# Fitting a nanobody to a Sporomusa CAP domain

The surface this nanobody covers runs from a loop rich in aromatic residues, across exposed strands, to neighbouring helices. It belongs to a CAP domain-containing protein from Sporomusa.

Target: MNKDRADNGLTALKSNVQLTKLAEDYAQDMIKRGYFSHYNPEGLSPFQRMNNAGITYKTAGENLAINTSVAAAEKAFMNSSGHRANILNSTYTDVGVGVVRSPGGSVYVVQEFISK

Starting nanobody: QVQLVESGGGLVQAGGSLRLSCAASGRTSSIDTMGWFRQAPGKEREFVAAIRWRSGRTYYADSVKGRFTISRDNAKNTVYLQMNSLKPEDTAVYYCAAEIVTEYGGSLTATMYWGQGTQVTVSS

Computed backbone of the complex, before any changes:
Amino acid sequence: MNKDRADNGLTALKSNVQLTKLAEDYAQDMIKRGYFSHYNPEGLSPFQRMNNAGITYKTAGENLAINTSVAAAEKAFMNSSGHRANILNSTYTDVGVGVVRSPGGSVYVVQEFISK
Amino acid sequence: QVQLVESGGGLVQAGGSLRLSCAASGRTSSIDTMGWFRQAPGKEREFVAAIRWRSGRTYYADSVKGRFTISRDNAKNTVYLQMNSLKPEDTAVYYCAAEIVTEYGGSLTATMYWGQGTQVTVSS
Repeated sequence: MNKDRADNGLTALKSNVQLTKLAEDYAQDMIKRGYFSHYNPEGLSPFQRMNNAGITYKTAGENLAINTSVAAAEKAFMNSSGHRANILNSTYTDVGVGVVRSPGGSVYVVQEFISK
Repeated sequence: QVQLVESGGGLVQAGGSLRLSCAASGRTSSIDTMGWFRQAPGKEREFVAAIRWRSGRTYYADSVKGRFTISRDNAKNTVYLQMNSLKPEDTAVYYCAAEIVTEYGGSLTATMYWGQGTQVTVSS
């Protein structure tokens, strides 16, 4: 992630403990309840989940992937225009990354981005 | 790539109604969810309503429950937002959102696509 930003002339995103916990919790929830979406089964979007966690921001974004490894997920993100745009958004200042392996062996990757 | 085009915004008096439409075009075969968000000047973008494309299950923000209704026409790849009993605090730019789930190189990824927005202004 930050290597890709550096390669594109952008400053590194700061690792954010609140965003990392949010991302890990969401990855675990998707595995536990068997879904894959920016909206959980209750219909909560990334913005509502951040608000519920007491996270404040000017703008926010989220990337989701299921893959065999974190490196494969990052490659897939960079080959998707929507996901690449989040990674390369010059407005974002903070990121949290959740990486959770499912019982079936797949890796769920969640990236949470904010600007302060 | 998916394009979203909103329509139906405008100026309305408090207590009035508007109906927003959002048509999706392009690679629409994997639409999983469509919905509406809104953003007032100086405020965070907030969730309004969403509909699961296949099941038709709906979700609403507490602030709009009972006043707004989301619906869809799967054949037209179009989502609608009926807004009744409008209040000045409903004034915002309304954005259509579509969640597309795609596969790339053995990865499954979920992407949110956004429209350009349509202005809704509710006068008191």

Residues are numbered sequentially along each chain, without an antibody numbering scheme. Every structure and every shift in binding here is computed, not measured. Each round makes one swap in the running best, which begins as the starting nanobody.

## Round 1

Q: What does Thr33Ser do in CDR1?

A: Predicted binding is reduced. Thr33 rests against the target's Tyr39, which serine hardly reaches, and the binder's Arg52 loses its hydrogen bonds to the target backbone at Tyr39 and Asn40. Threonine's methyl group probably helps seat the ring.

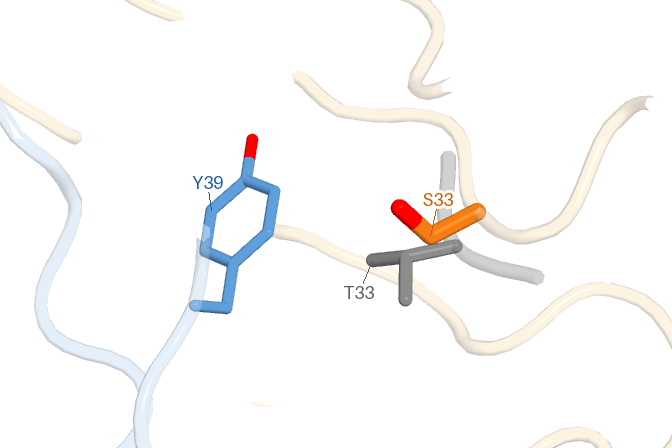
Thr33Ser beside target Tyr39, with the old side chain gray, the new one orange and the target blue. Throughout, dashed lines are the polar contacts of just the one model drawn; the text counts only contacts that most of the models share.

## Round 2

Q: How does Glu99Tyr fare in CDR3?

A: It is predicted to be very damaging. Glu99 lies against the target's Ser37 and His38, hydrogen bonding to the serine and the histidine's backbone. Tyrosine yields no reliable docking, perhaps because a bulky ring cannot stand in for a carboxylate.

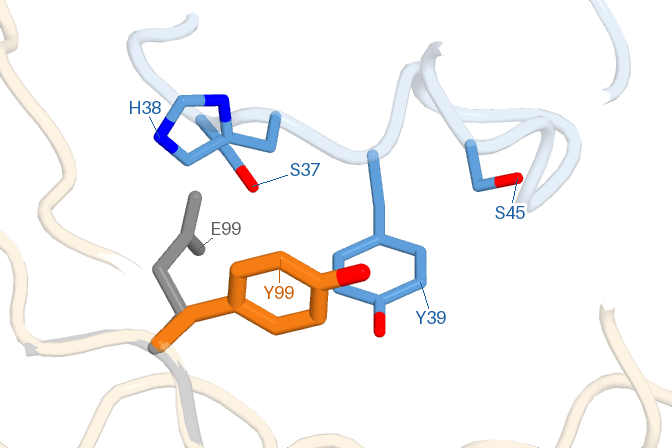
Glu99Tyr laid onto the earlier pose, near target Ser37, His38 and Tyr39.

## Round 3

Q: What comes of Tyr104Arg, further along CDR3?

A: Predicted binding drops sharply. Tyr104 touches the target's Ala76 and Asn79 and hydrogen bonds to the latter. With arginine, the binder's placement becomes uncertain. A flexible, charged chain may lack the ring's support for the interface or for CDR3 itself.

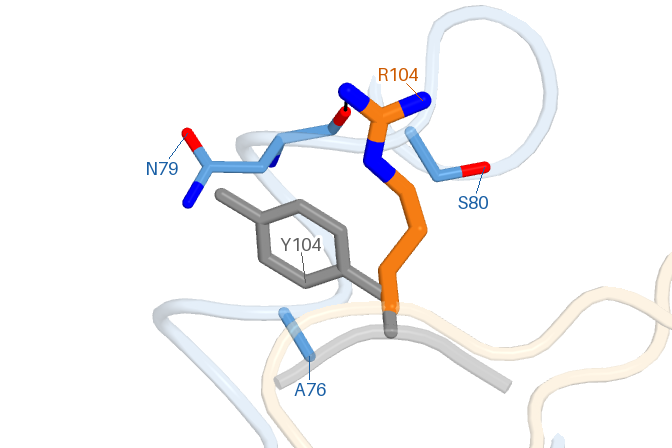
Tyr104Arg with target Ala76, Asn79 and Ser80.

## Round 4

Q: What happens with Ala110His in CDR3?

A: The swap is expected to hurt badly. Ala110 nestles against the target's Phe36 and Leu64, while its backbone hydrogen bonds to His38, His83 and the Leu64 backbone. Histidine gives no convincing complex, suggesting too little room this close to the target.

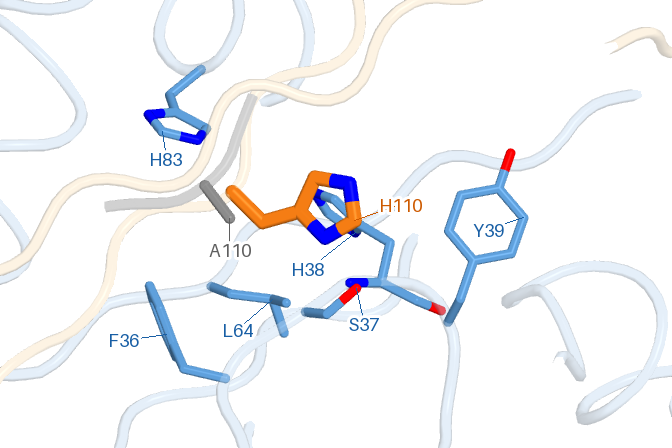
Ala110His laid onto the earlier pose, among target Phe36, His38, Leu64 and His83.

## Round 5

Q: And Leu108Phe, in the same loop?

A: Predicted binding is greatly reduced. Leu108 leans on the target's Phe36 and Ile66 and pairs with the Ile66 backbone. The phenylalanine variant finds no dependable position. Both residues are hydrophobic, so the broad, rigid ring is the likely problem.

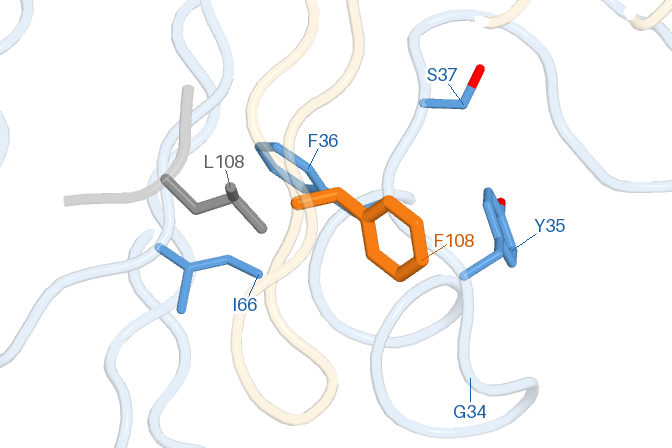
Leu108Phe laid onto the earlier pose, near target Phe36 and Ile66.

## Round 6

Q: What is the effect of Ser107Asn in CDR3?

A: Predicted binding is improved, and this becomes the running best. Like serine, asparagine touches and hydrogen bonds to the target's Asn67. Elsewhere, binder Glu99 reaches target Tyr39, and binder Thr111 and Tyr113 gain hydrogen bonds to target Asn63 and Ser81, respectively.

In exchange, binder Tyr104 loses its Ala76 contact and Asn79 hydrogen bond, and Arg52 its bond to the target's Asn40 backbone. The benefit may come from CDR3 settling differently.

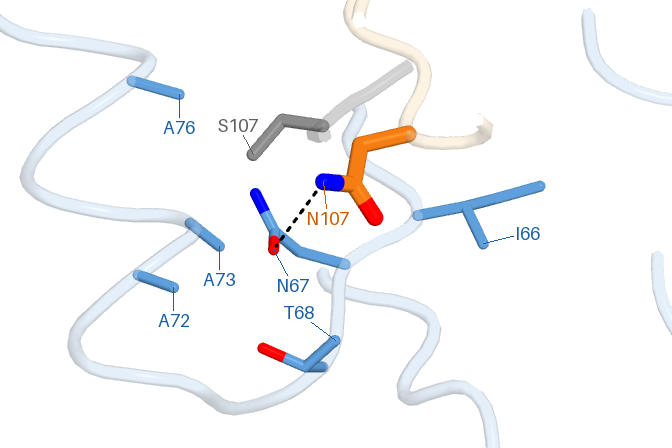
Ser107Asn with target Ile66, Asn67 and Thr68.

## Round 7

Q: How does Ala110Val turn out?

A: It is predicted to be severely harmful. Alanine's fit against the target's Phe36 and Leu64 gives way to an uncertain docking. Since histidine and the smaller, nonpolar valine fare alike, extra bulk probably keeps this backbone from its hydrogen-bonding partners.

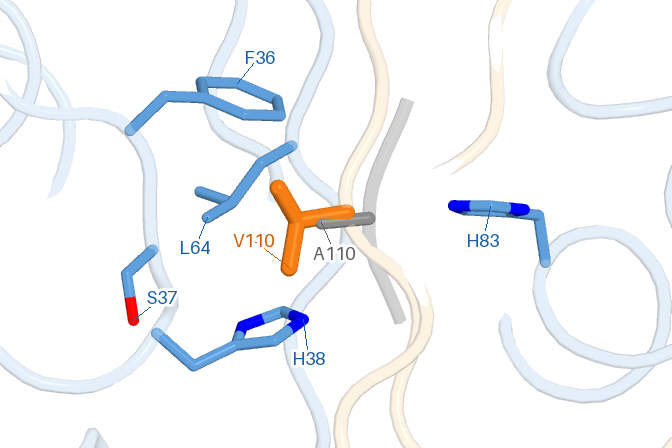
Ala110Val laid onto the earlier pose, among target Phe36, His38, Leu64 and His83.

## Round 8

Q: What does Glu99Met bring?

A: A large loss in predicted binding. The nanobody docks differently, with methionine against the target's Tyr39, Pro46 and Phe47, and glutamate's hydrogen bonds to Ser37 and His38 gone. Methionine has similar reach, so the carboxylate seems to be what holds the original arrangement.

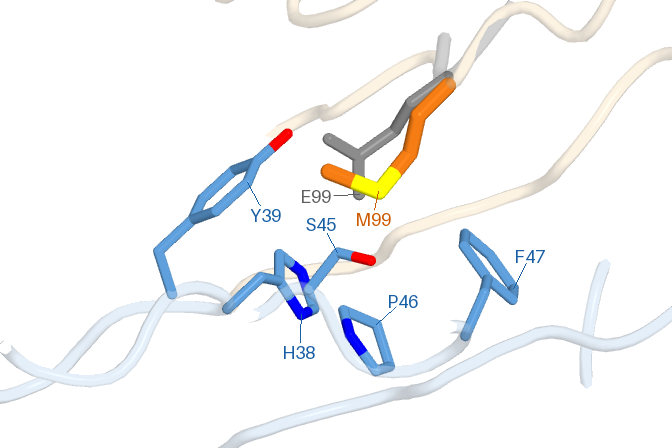
Glu99Met with the old binder laid onto the new pose, near target Tyr39, Pro46 and Phe47.

## Round 9

Q: What follows from Ala50Trp in CDR2?

A: Predicted binding falls steeply. Ala50 sits against the target's Tyr39, as do the binder's Thr33, Phe47 and Met112. Tryptophan leaves no credible complex, plausibly because it fills the space that tyrosine needs.

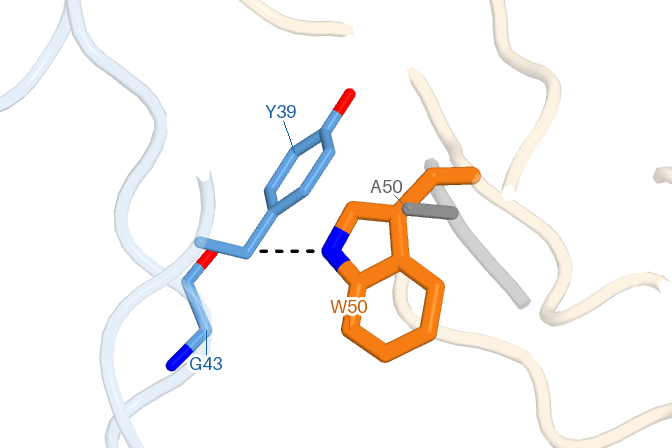
Ala50Trp with target Tyr39 and Gly43.

## Round 10

Q: Where does Asn107Glu lead?

A: It is expected to hurt considerably. Glutamate touches the target's Ile66 and Asn67 but lacks asparagine's hydrogen bond to Asn67, and binder Glu99 slips off target Tyr39. Serine and asparagine are short and neutral, so added length or charge may be responsible.

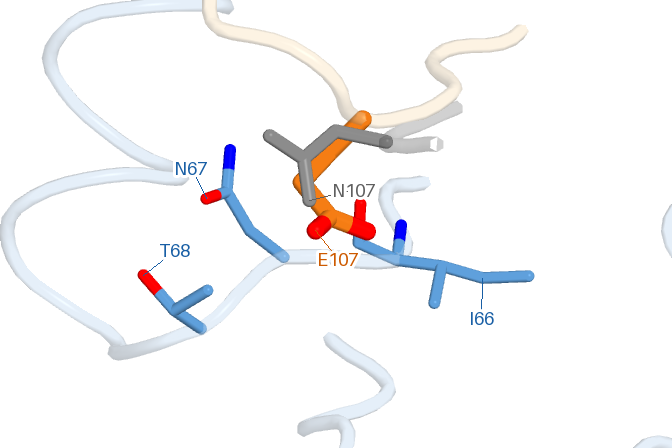
Asn107Glu with target Ile66, Asn67 and Thr68.

## Round 11

Q: What about Asp32Trp in CDR1?

A: The swap is predicted to be advantageous and joins Asn107 in the running best. Aspartate only grazes the target's Ser37, and tryptophan only grazes Phe36, so direct contacts do not explain the gain. Farther off, binder Gln39 and Thr111 gain hydrogen bonds to the target backbone at Lys58 and Glu62, respectively, and Ala110 meets target His38.

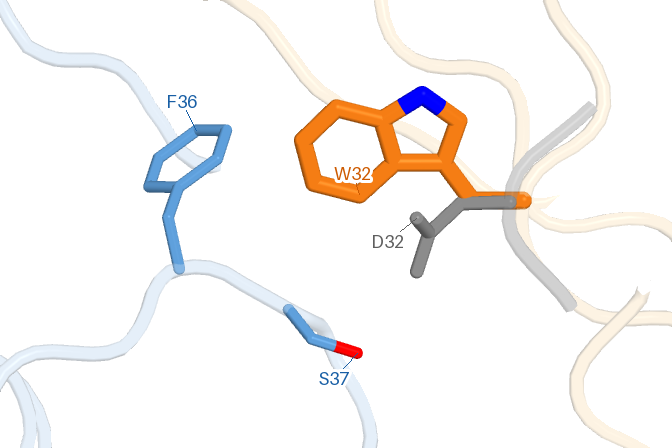
Asp32Trp with target Phe36 and Ser37.

## Round 12

Q: How does Glu99Leu compare?

A: Predicted binding is much reduced, and no trustworthy docking emerges. Leucine cannot make glutamate's hydrogen bonds to the target's Ser37 and His38 backbone. Along with tyrosine and methionine, it suggests that hydrophobic contact is a poor substitute here.

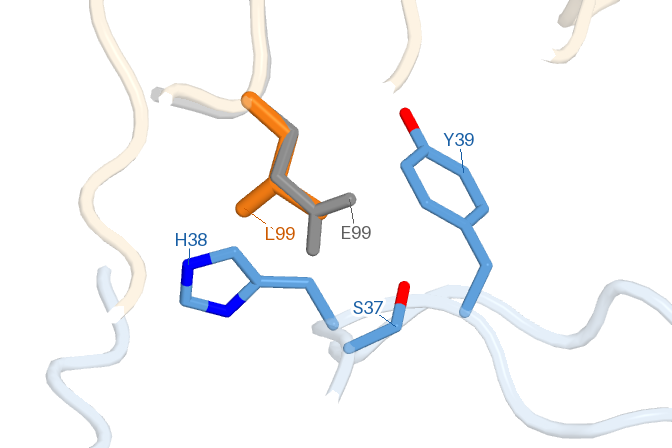
Glu99Leu laid onto the earlier pose, near target Ser37, His38 and Tyr39.

## Round 13

Q: What does Thr109Met do in CDR3?

A: It is expected to help and is carried forward with Trp32 and Asn107. Threonine touches the target's His83, while methionine also reaches Ala76 and Phe77. Its long, flexible side chain appears to cover a nonpolar patch on the helices. Binder Arg52 regains its bond to the target's Asn40 backbone, though Tyr113 loses its bond to target Ser81.

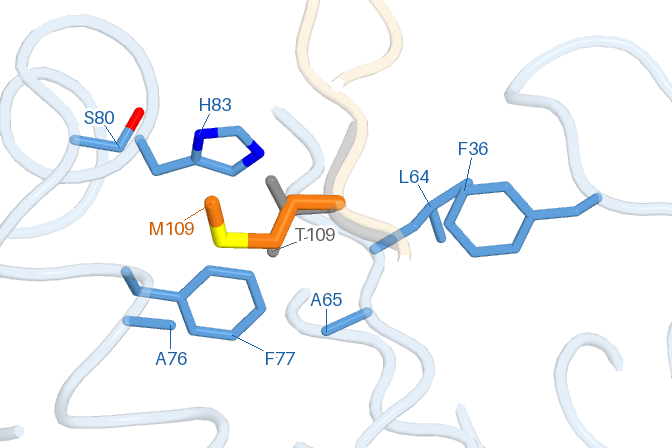
Thr109Met with target Ala76, Phe77 and His83.

## Round 14

Q: What is the result of Leu108Arg?

A: Predicted binding is essentially unchanged, so leucine stays. Arginine keeps the contacts with the target's Phe36 and Ile66 and the backbone pairing. Binder Asn107 also recovers a hydrogen bond to target Asn67 that had lapsed. Arginine's flexible hydrocarbon stem can probably mimic leucine where phenylalanine's ring cannot.

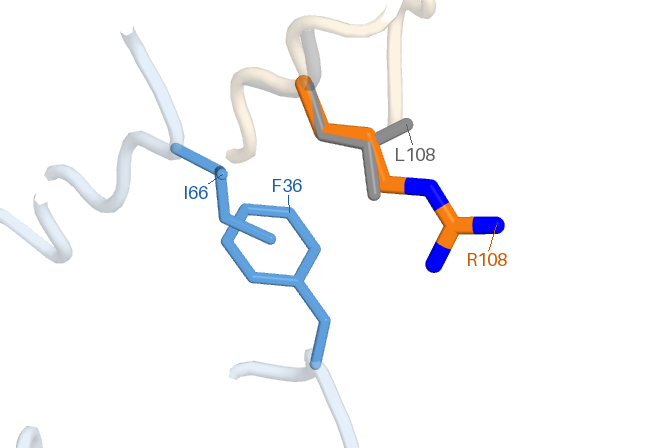
Leu108Arg with target Phe36 and Ile66.

## Round 15

Q: How does Thr111Pro play out in CDR3?

A: The swap is predicted to be highly damaging. Thr111 touches the target's Gly82 and His83 and hydrogen bonds to Asn63, Asn86 and the Glu62 backbone, while its own backbone bonds to His38 and His83. Proline keeps only a contact with His83, probably because it has neither a hydroxyl nor a backbone NH.

Binder Arg45 also loses its backbone pairing with target Lys58. Renewed contacts from binder Tyr104 and Asn107 do not compensate.

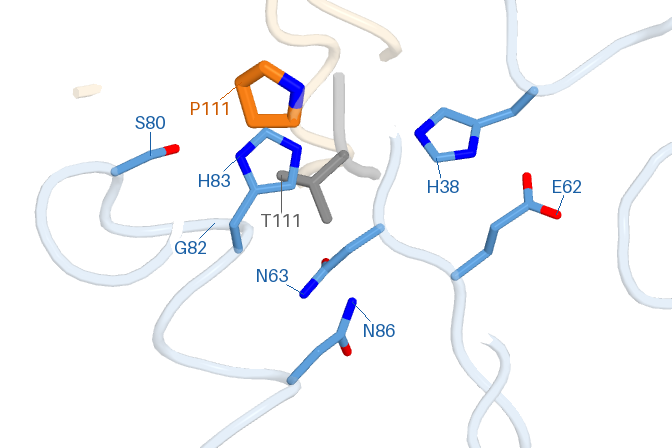
Thr111Pro with target His38, Glu62, Asn63, His83 and Asn86.

## Round 16

Q: What does Glu99Leu do now that Met109 is present?

A: Once again, predicted binding is greatly reduced and the docking is unreliable. Methionine's added contacts apparently cannot replace glutamate's hydrogen bonds to the target's Ser37 and His38.

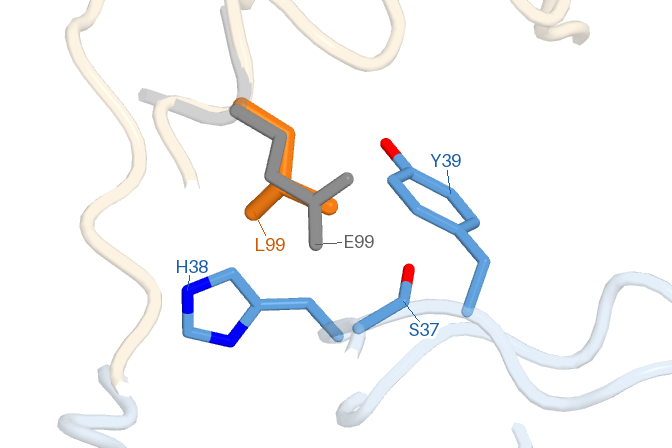
Glu99Leu laid onto the earlier pose, beside target Ser37, His38 and Tyr39.

## Round 17

Q: What comes of Gly35Ile in CDR1?

A: It is expected to hurt a great deal. Gly35 scarcely touches the target's Tyr39, yet with isoleucine the complex cannot be placed with confidence. Glycine's value may be the space it leaves, either for that ring or for the binder's own side chains.

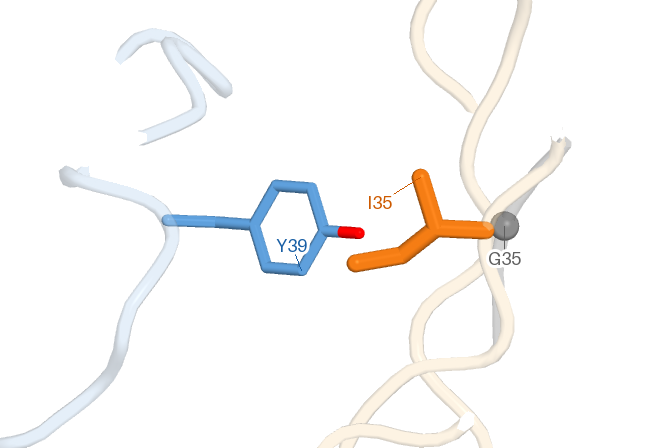
Gly35Ile laid onto the earlier pose, near target Tyr39.

## Round 18

Q: How does Thr33Val fare?

A: It is predicted to be tolerated, with no clear gain, so threonine stays. Valine keeps the contact with the target's Tyr39, although binder Arg52 loses its hydrogen bond to target Ser37 and Glu99 its contact with Tyr39. Taken with serine, this suggests that the branched shape matters more than the hydroxyl.

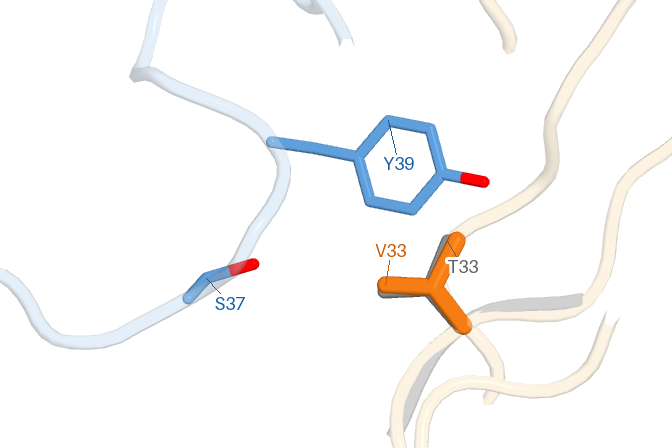
Thr33Val with target Ser37 and Tyr39.

## What this target wants

The best design overall carries Asp32Trp/Ser107Asn/Thr109Met. Its predicted binding is far better than the starting nanobody's, and its interface is modelled with confidence.

Final nanobody: QVQLVESGGGLVQAGGSLRLSCAASGRTSSIWTMGWFRQAPGKEREFVAAIRWRSGRTYYADSVKGRFTISRDNAKNTVYLQMNSLKPEDTAVYYCAAEIVTEYGGNLMATMYWGQGTQVTVSS

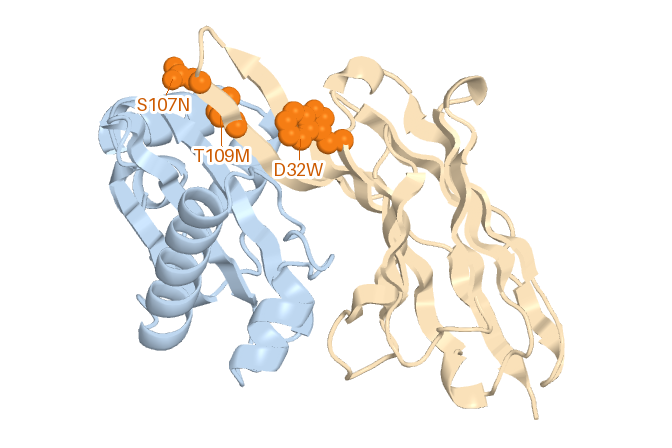
The final complex, target pale blue and binder pale orange, with Asp32Trp/Ser107Asn/Thr109Met as orange spheres.

The predictions favor a CDR3 whose backbone lies close to the target's Leu64 and Ile66. Along it, they prefer a short, neutral asparagine at binder position 107, leucine or arginine at 108, and methionine at 109 to reach the target's Ala76 and Phe77. Position 110 does best as a small alanine, and 111 as a hydrogen-bonding threonine.

At the target's Ser37, His38 and Tyr39, they favor binder Glu99 as a polar anchor, branched threonine or valine at 33, and the space left by Gly35 and Ala50. Tryptophan is preferred to aspartate at 32 and tyrosine to arginine at 104, although neither makes substantial contact in the final model.

The changes to avoid, on these predictions, are extra bulk at binder positions 35, 50 and 110, hydrophobic or aromatic replacements at 99, serine at 33, glutamate at 107, phenylalanine at 108 and proline at 111.